Student: A phenylalanine sits amid leucines and charged side chains at this site on a metallopeptidase family protein from Eubacteriales. What suits a surface like that?

The target sequence: MITIEEVQELLDELAEELPQEFYKELNGGILLLPDTVINPEAKNNDLYIMGQYRYSPGMGRYIVIYFGSFETLYGNLSHERLKSKLREVLRHEFTHHLENLAGEKGLEIKDEEALARYKQAKR

The starting minibinder, 71 residues long: GEDEQKFLDLIIELFAKLKRRVPKVSSDQLYNVVKELIAFGRKISHLPFEEFMEEVRKKYEKLEKEVKASQ

This is the structural model for those sequences.
């Protein structure tokens, strides 16, 4: 069973894979929170939120990764598969950051489309 | 998902390529190229994935030439 400390170590490694220039204006950095977060649109509590790209006046722009959600969905994977999934989650949120810096909202639209497909599959 | 990760991997690859091919490129120029590629990718996100990736590579080559011309 993976621990929050182990995920933090993986996350630090994955964050170093990205060019330093990508961190421009990411004032609050990347936060690993212990929470398990369920998408409020989930019908059977089976759609977890793994991460979010957020803004607040106090912290500026930052990325959150939810350990509880990640562990619940992927905790049984091998170390290699776990790191690969965590990379996917982090990079998804970083794409939001890059789009925000470019003045685009395209990835937010794709997330809405993915949620719509989820709802369609679960009816 | 996988396509998003492949696209971001391409952006990282092209970022490294620009630094290698234009050693005097500034951080601002590098950053602007990345922003242009992301914005372009949104405009053509309707294309099939292989065509999408090829169009992004073509856009990069145009941007690289513009960066070289501005040196």

Tutor: The binder meets it with its first two helices. Every structure and binding effect here is predicted by computation, and none is measured. Each round makes one mutation in the current lead, the best design so far, and is judged against it.

Student: What does serine in place of the binder's Leu8 do?

Tutor: Leu8, in the first helix, rests against the target's Arg91. The calculation disfavors serine and gives no reliable pose. A small polar side chain probably covers less of the nonpolar surface there.

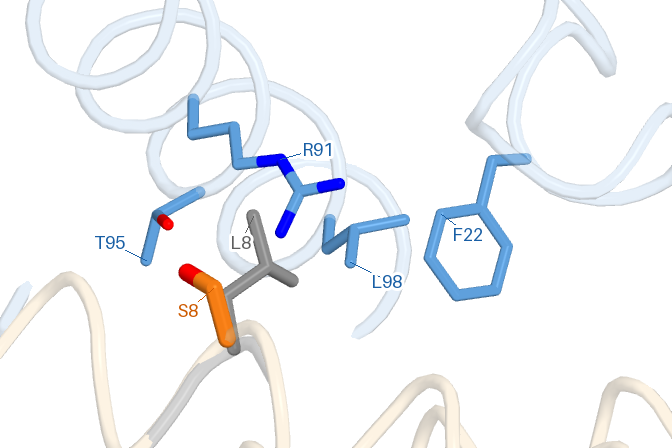
Serine (orange) in place of Leu8 (gray), overlaid on the earlier pose, with target Phe22, Arg91, Thr95 and Leu98 in blue. These views use one predicted model apiece and draw its polar contacts as dashes; the text follows the consensus of the predictions, so the two can differ.

Student: And isoleucine in place of Lys35?

Tutor: Lys35, in the second helix, touches the target's Ala102. The predicted effect is positive, so this becomes the current lead. Isoleucine reaches target Leu101 as well as Ala102, and its branched hydrocarbon likely suits that nonpolar pair better than a flexible, charged chain.

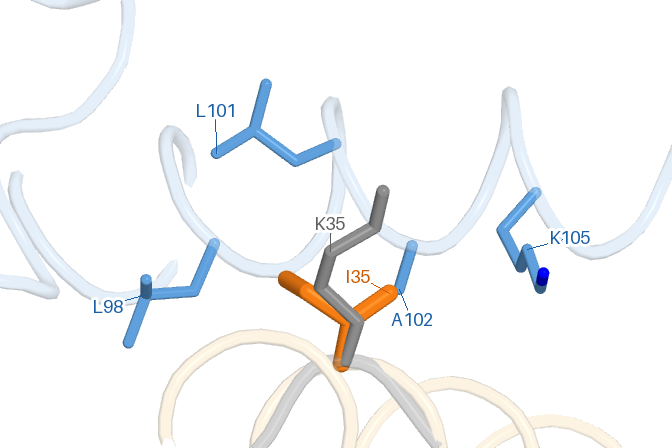
Isoleucine in place of Lys35, overlaid in the new pose, near target Leu101 and Ala102.

Student: How about histidine in place of Ser27?

Tutor: Ser27, in the second helix, lies against the target's Glu21 and hydrogen bonds to it. The predicted effect is neutral, and serine stays. Histidine keeps both interactions, which may explain the tie, although binder Phe15 loses contact with target Phe22.

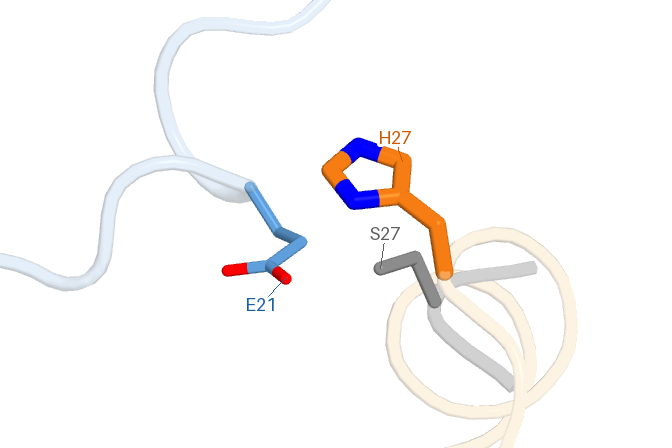
Histidine in place of Ser27, beside target Glu21.

Student: What happens with tyrosine in place of Asp9?

Tutor: Asp9, in the first helix, forms a salt bridge with the target's Arg91. Tyrosine is strongly disfavored by the calculation. No dependable pose emerges, plausibly because a neutral ring cannot replace the charge pairing.

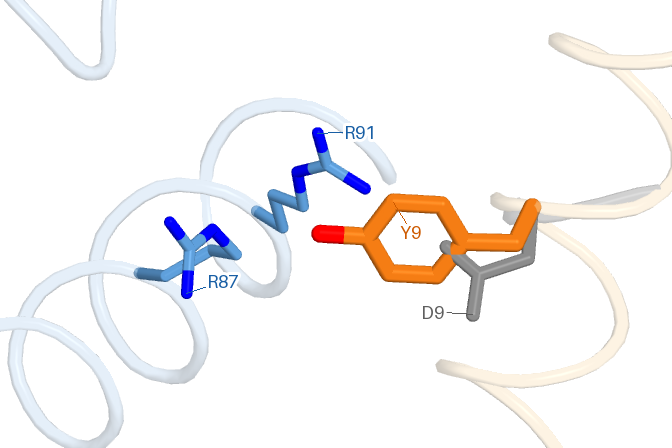
Tyrosine in place of Asp9, overlaid on the earlier pose, near target Arg87 and Arg91.

Student: What about arginine in place of Ser27, the hydrogen bond partner of target Glu21?

Tutor: The calculation has no real preference, so the current lead stands. Arginine only grazes Glu21. Opposite charges might attract, but this long chain seems poorly placed to form a salt bridge.

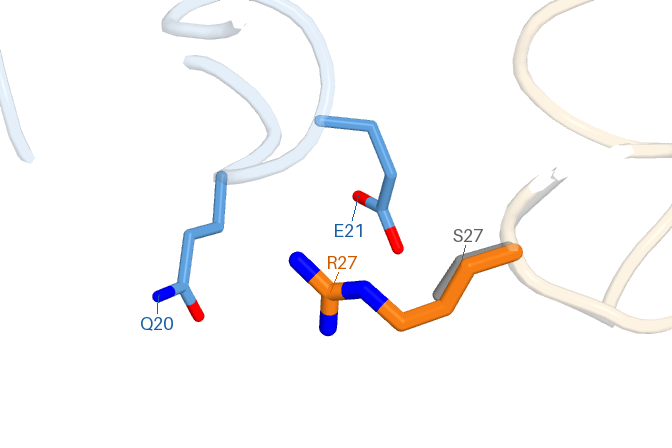
Arginine in place of Ser27, overlaid in the new pose, near target Gln20 and Glu21.

Student: How does glutamate in place of Tyr31 fare?

Tutor: Tyr31, in the second helix, leans on the target's Lys24 and Leu101. The predicted effect is strongly negative, with no trustworthy pose. Despite the nearby lysine, exchanging a broad ring for a charge probably sacrifices useful nonpolar contact.

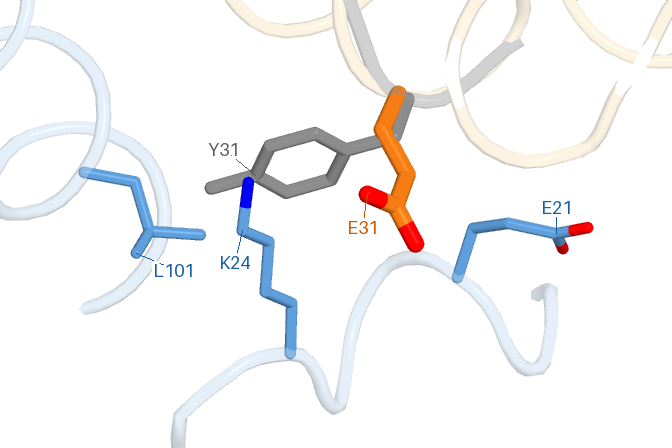
Glutamate in place of Tyr31, with target Glu21, Lys24 and Leu101.

Student: And arginine in place of Ile35, which touches target Leu101 and Ala102?

Tutor: That is disfavored by the calculation. Arginine still meets Ala102 and hydrogen bonds to the backbone of Leu101, but the bond apparently fails to repay the loss of isoleucine's hydrophobic packing.

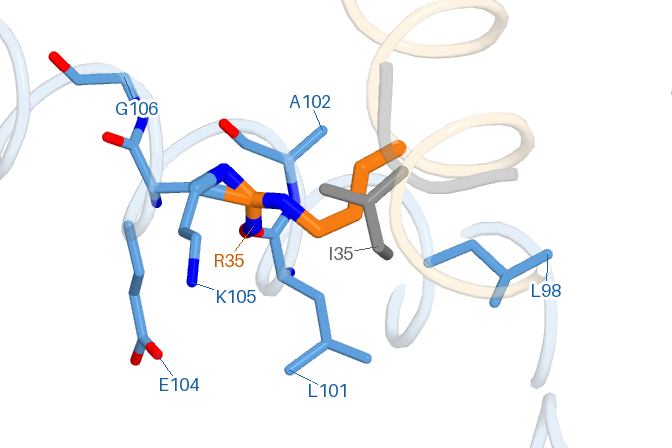
Arginine in place of Ile35, with target Leu101, Ala102 and their neighbors.

Student: What does alanine in place of Ser27 do?

Tutor: Serine offers its hydroxyl to the target's Glu21. Removing it has a large negative predicted effect and leaves the pose uncertain. The lost hydrogen bond is unlikely to be the whole reason, since arginine ties without it. Perhaps this position needs to be polar.

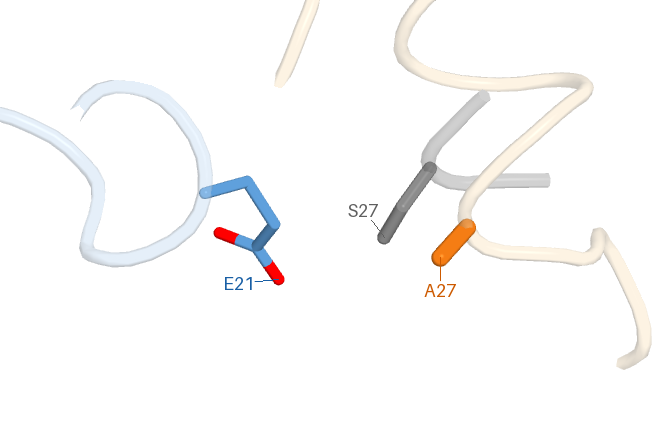
Alanine in place of Ser27, beside target Glu21.

Student: What about threonine in place of Glu4?

Tutor: Glu4, early in the first helix, hydrogen bonds to the target's His92 and lies against both His92 and Thr95. The calculation heavily disfavors this mutation and cannot place the binder with confidence. Threonine is uncharged and probably too short to reach the histidine.

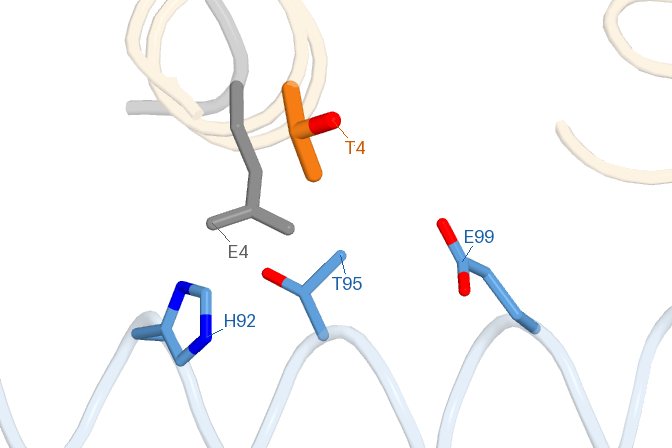
Threonine in place of Glu4, with target His92, Thr95 and Glu99.

Student: How does the round with alanine in place of Ile35 go?

Tutor: Ile35 spans the target's Leu101 and Ala102, and the predicted effect of trimming it is negative. Alanine just brushes Ala102, while binder Asn32 gains a hydrogen bond to target Lys105. Being nonpolar seems insufficient here without some bulk.

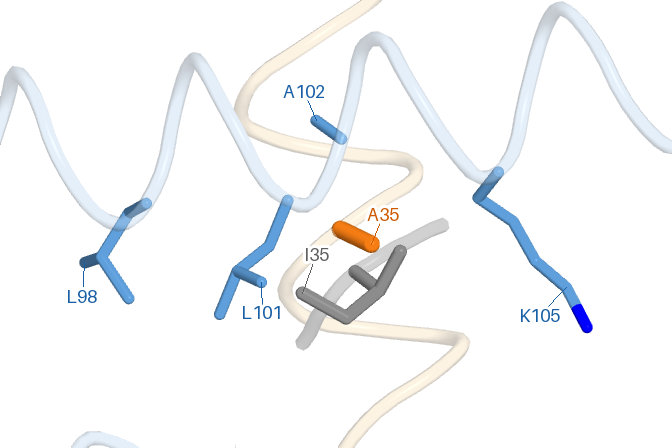
Alanine in place of Ile35, with target Leu101, Ala102 and Lys105.

Student: And tyrosine in place of Ile12?

Tutor: Ile12, in the first helix, sits against the target's Phe22. Tyrosine is disfavored by a wide margin, and no convincing pose results. Its longer ring and hydroxyl may not fit the space that isoleucine occupies.

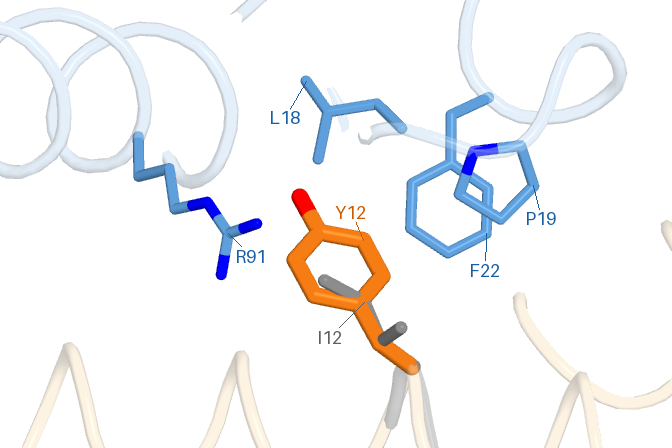
Tyrosine in place of Ile12, overlaid on the earlier pose, near target Leu18, Pro19, Phe22 and Arg91.

Student: What of tryptophan in place of Asp9, which pairs with target Arg91?

Tutor: The predicted effect is sharply negative, and the pose is unresolved. Aromatic rings can stack on arginine, but the results for tyrosine and tryptophan both suggest that the negative charge matters more here.

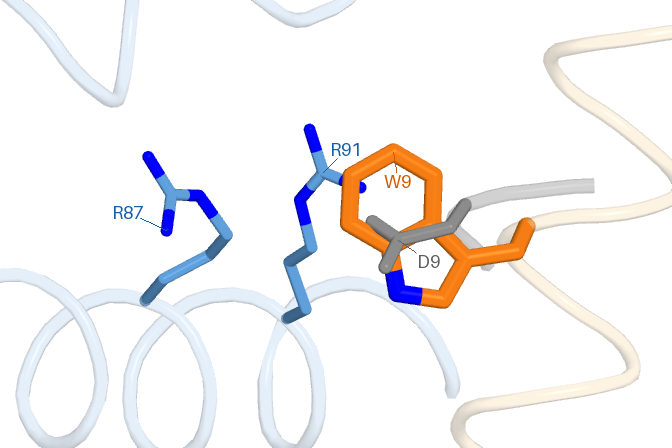
Tryptophan in place of Asp9, with target Arg87 and Arg91.

Student: What happens with glutamate in place of Asp28?

Tutor: Asp28, in the second helix, has no consistent contact with the target. The calculation is indifferent, so aspartate remains. Glutamate finds no lasting partner either, which is probably why the extra length matters little.

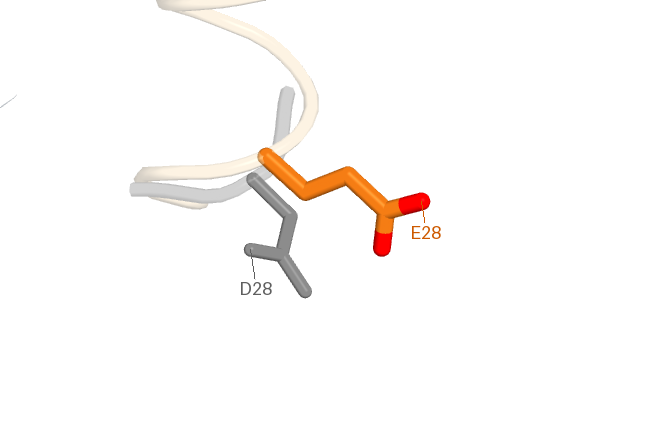
Glutamate in place of Asp28, with no target residue near enough to draw.

Student: How about phenylalanine in place of Leu8, which rests on target Arg91?

Tutor: It is strongly favored by the calculation and joins Ile35 in the current lead. The ring keeps the Arg91 contact and adds the target's Leu18, Phe22 and Phe94. It appears to fill a hydrophobic pocket that leucine leaves partly empty.

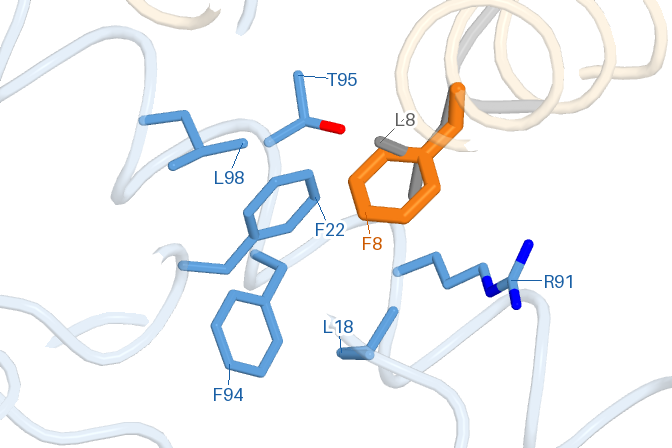
Phenylalanine in place of Leu8, with target Leu18, Phe22, Arg91 and Phe94.

Student: And threonine in place of Phe8?

Tutor: Phe8 touches the target's Leu18, Phe22, Arg91 and Phe94. The predicted effect is large and negative, with no credible pose. Like serine, threonine is presumably too small and polar for this pocket.

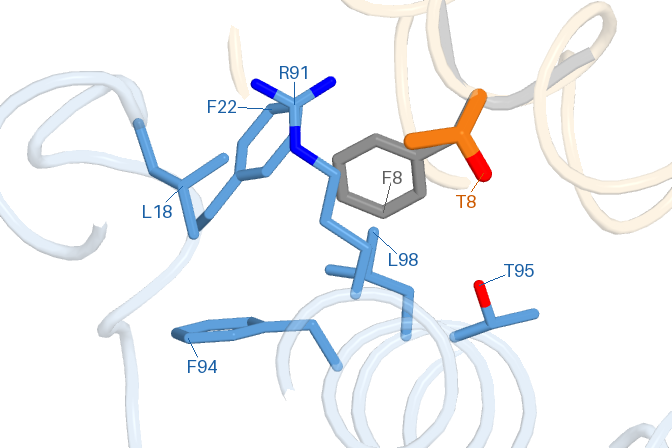
Threonine in place of Phe8, overlaid on the earlier pose, near target Leu18, Phe22, Arg91 and Phe94.

Student: What does isoleucine in place of Tyr31 do?

Tutor: Tyrosine lies against the target's Lys24 and Leu101. The calculation favors isoleucine, which is carried forward. It keeps Lys24 and trades Leu101 for target Glu21 and Phe22, while binder Val34 picks up target Leu98. A compact hydrophobic side chain may let the second helix settle more snugly.

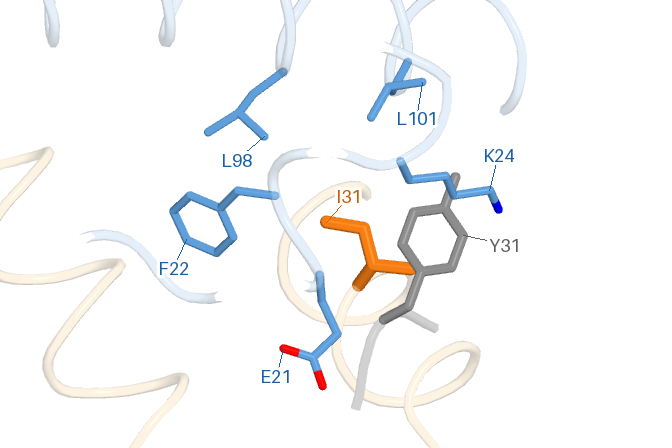
Isoleucine in place of Tyr31, with target Glu21, Phe22, Lys24, Leu98 and Leu101.

Student: What about leucine in place of Ile11?

Tutor: Ile11, in the first helix, contacts the target's Phe22 in the current lead. Leucine is strongly disfavored, leaving no reliable pose to inspect. The position of the branch may matter, but the contacts do not explain so large an effect.

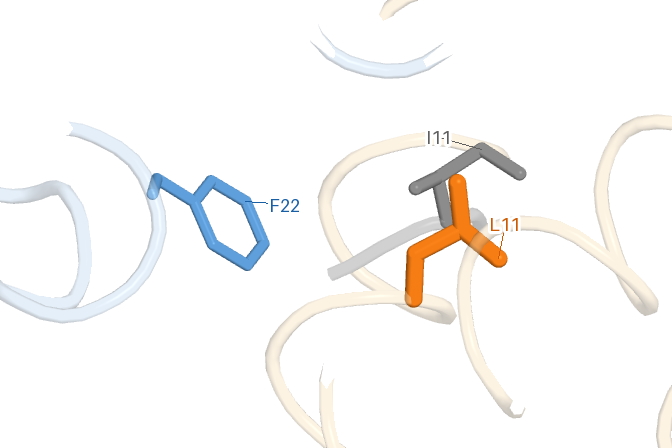
Leucine in place of Ile11, beside target Phe22.

Student: And leucine in place of Val34?

Tutor: Val34, in the second helix, touches the target's Phe22 and Leu98. The predicted effect is negative, so valine stays. Leucine keeps both contacts, binder Phe8 gains target Leu98, and binder Lys19 forms a salt bridge with target Glu21. However, binder Ile12 loses target Pro19, and binder Ser27 loses its packing and hydrogen bond with Glu21. The extra bulk likely nudges the surrounding interface out of position.

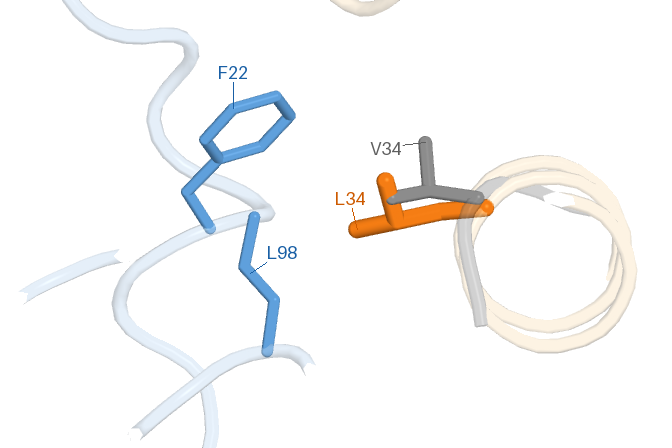
Leucine in place of Val34, with target Phe22 and Leu98.

Student: Which design ranks highest overall?

Tutor: The one with phenylalanine in place of Leu8, isoleucine in place of Tyr31 and isoleucine in place of Lys35. The calculation strongly favors it over the start and models its interface with confidence.

Its sequence: GEDEQKFFDLIIELFAKLKRRVPKVSSDQLINVVIELIAFGRKISHLPFEEFMEEVRKKYEKLEKEVKASQ

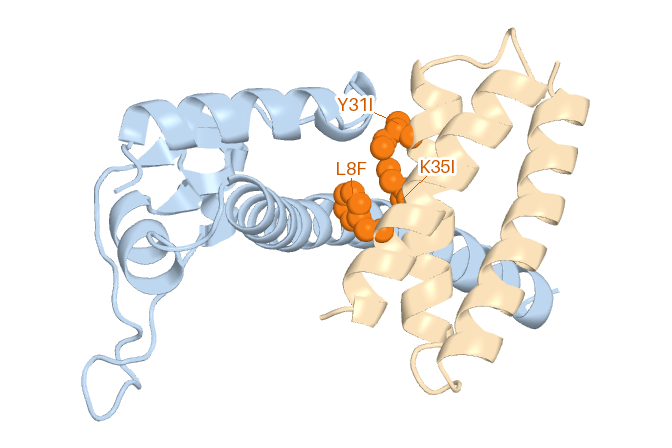
The whole final complex, with the target pale blue, the binder pale orange and the side chains that differ from the start as orange spheres.

Student: So what does this target want from a binder?

Tutor: The predictions favor a closely fitted hydrophobic cluster around the target's Phe22. On the binder, that means an aromatic ring at position 8 and compact, branched side chains at Ile11, Ile12, Ile31 and Val34, with Phe15 alongside. At position 35, they favor a nonpolar side chain large enough to cover target Leu101 and Ala102.

Around that cluster, they favor keeping the polar pairs: binder Glu4 with target His92, binder Asp9 with target Arg91, and a polar residue at position 27 facing target Glu21, where serine, histidine and arginine rank alike.

They argue against small polar residues at binder positions 4 and 8, aromatic rings at 9, tyrosine at 12, alanine at 27, glutamate at 31, and tiny or positively charged residues at 35. Even leucine is disfavored at 11 and 34, so near the target's Phe22, shape appears to count along with hydrophobicity.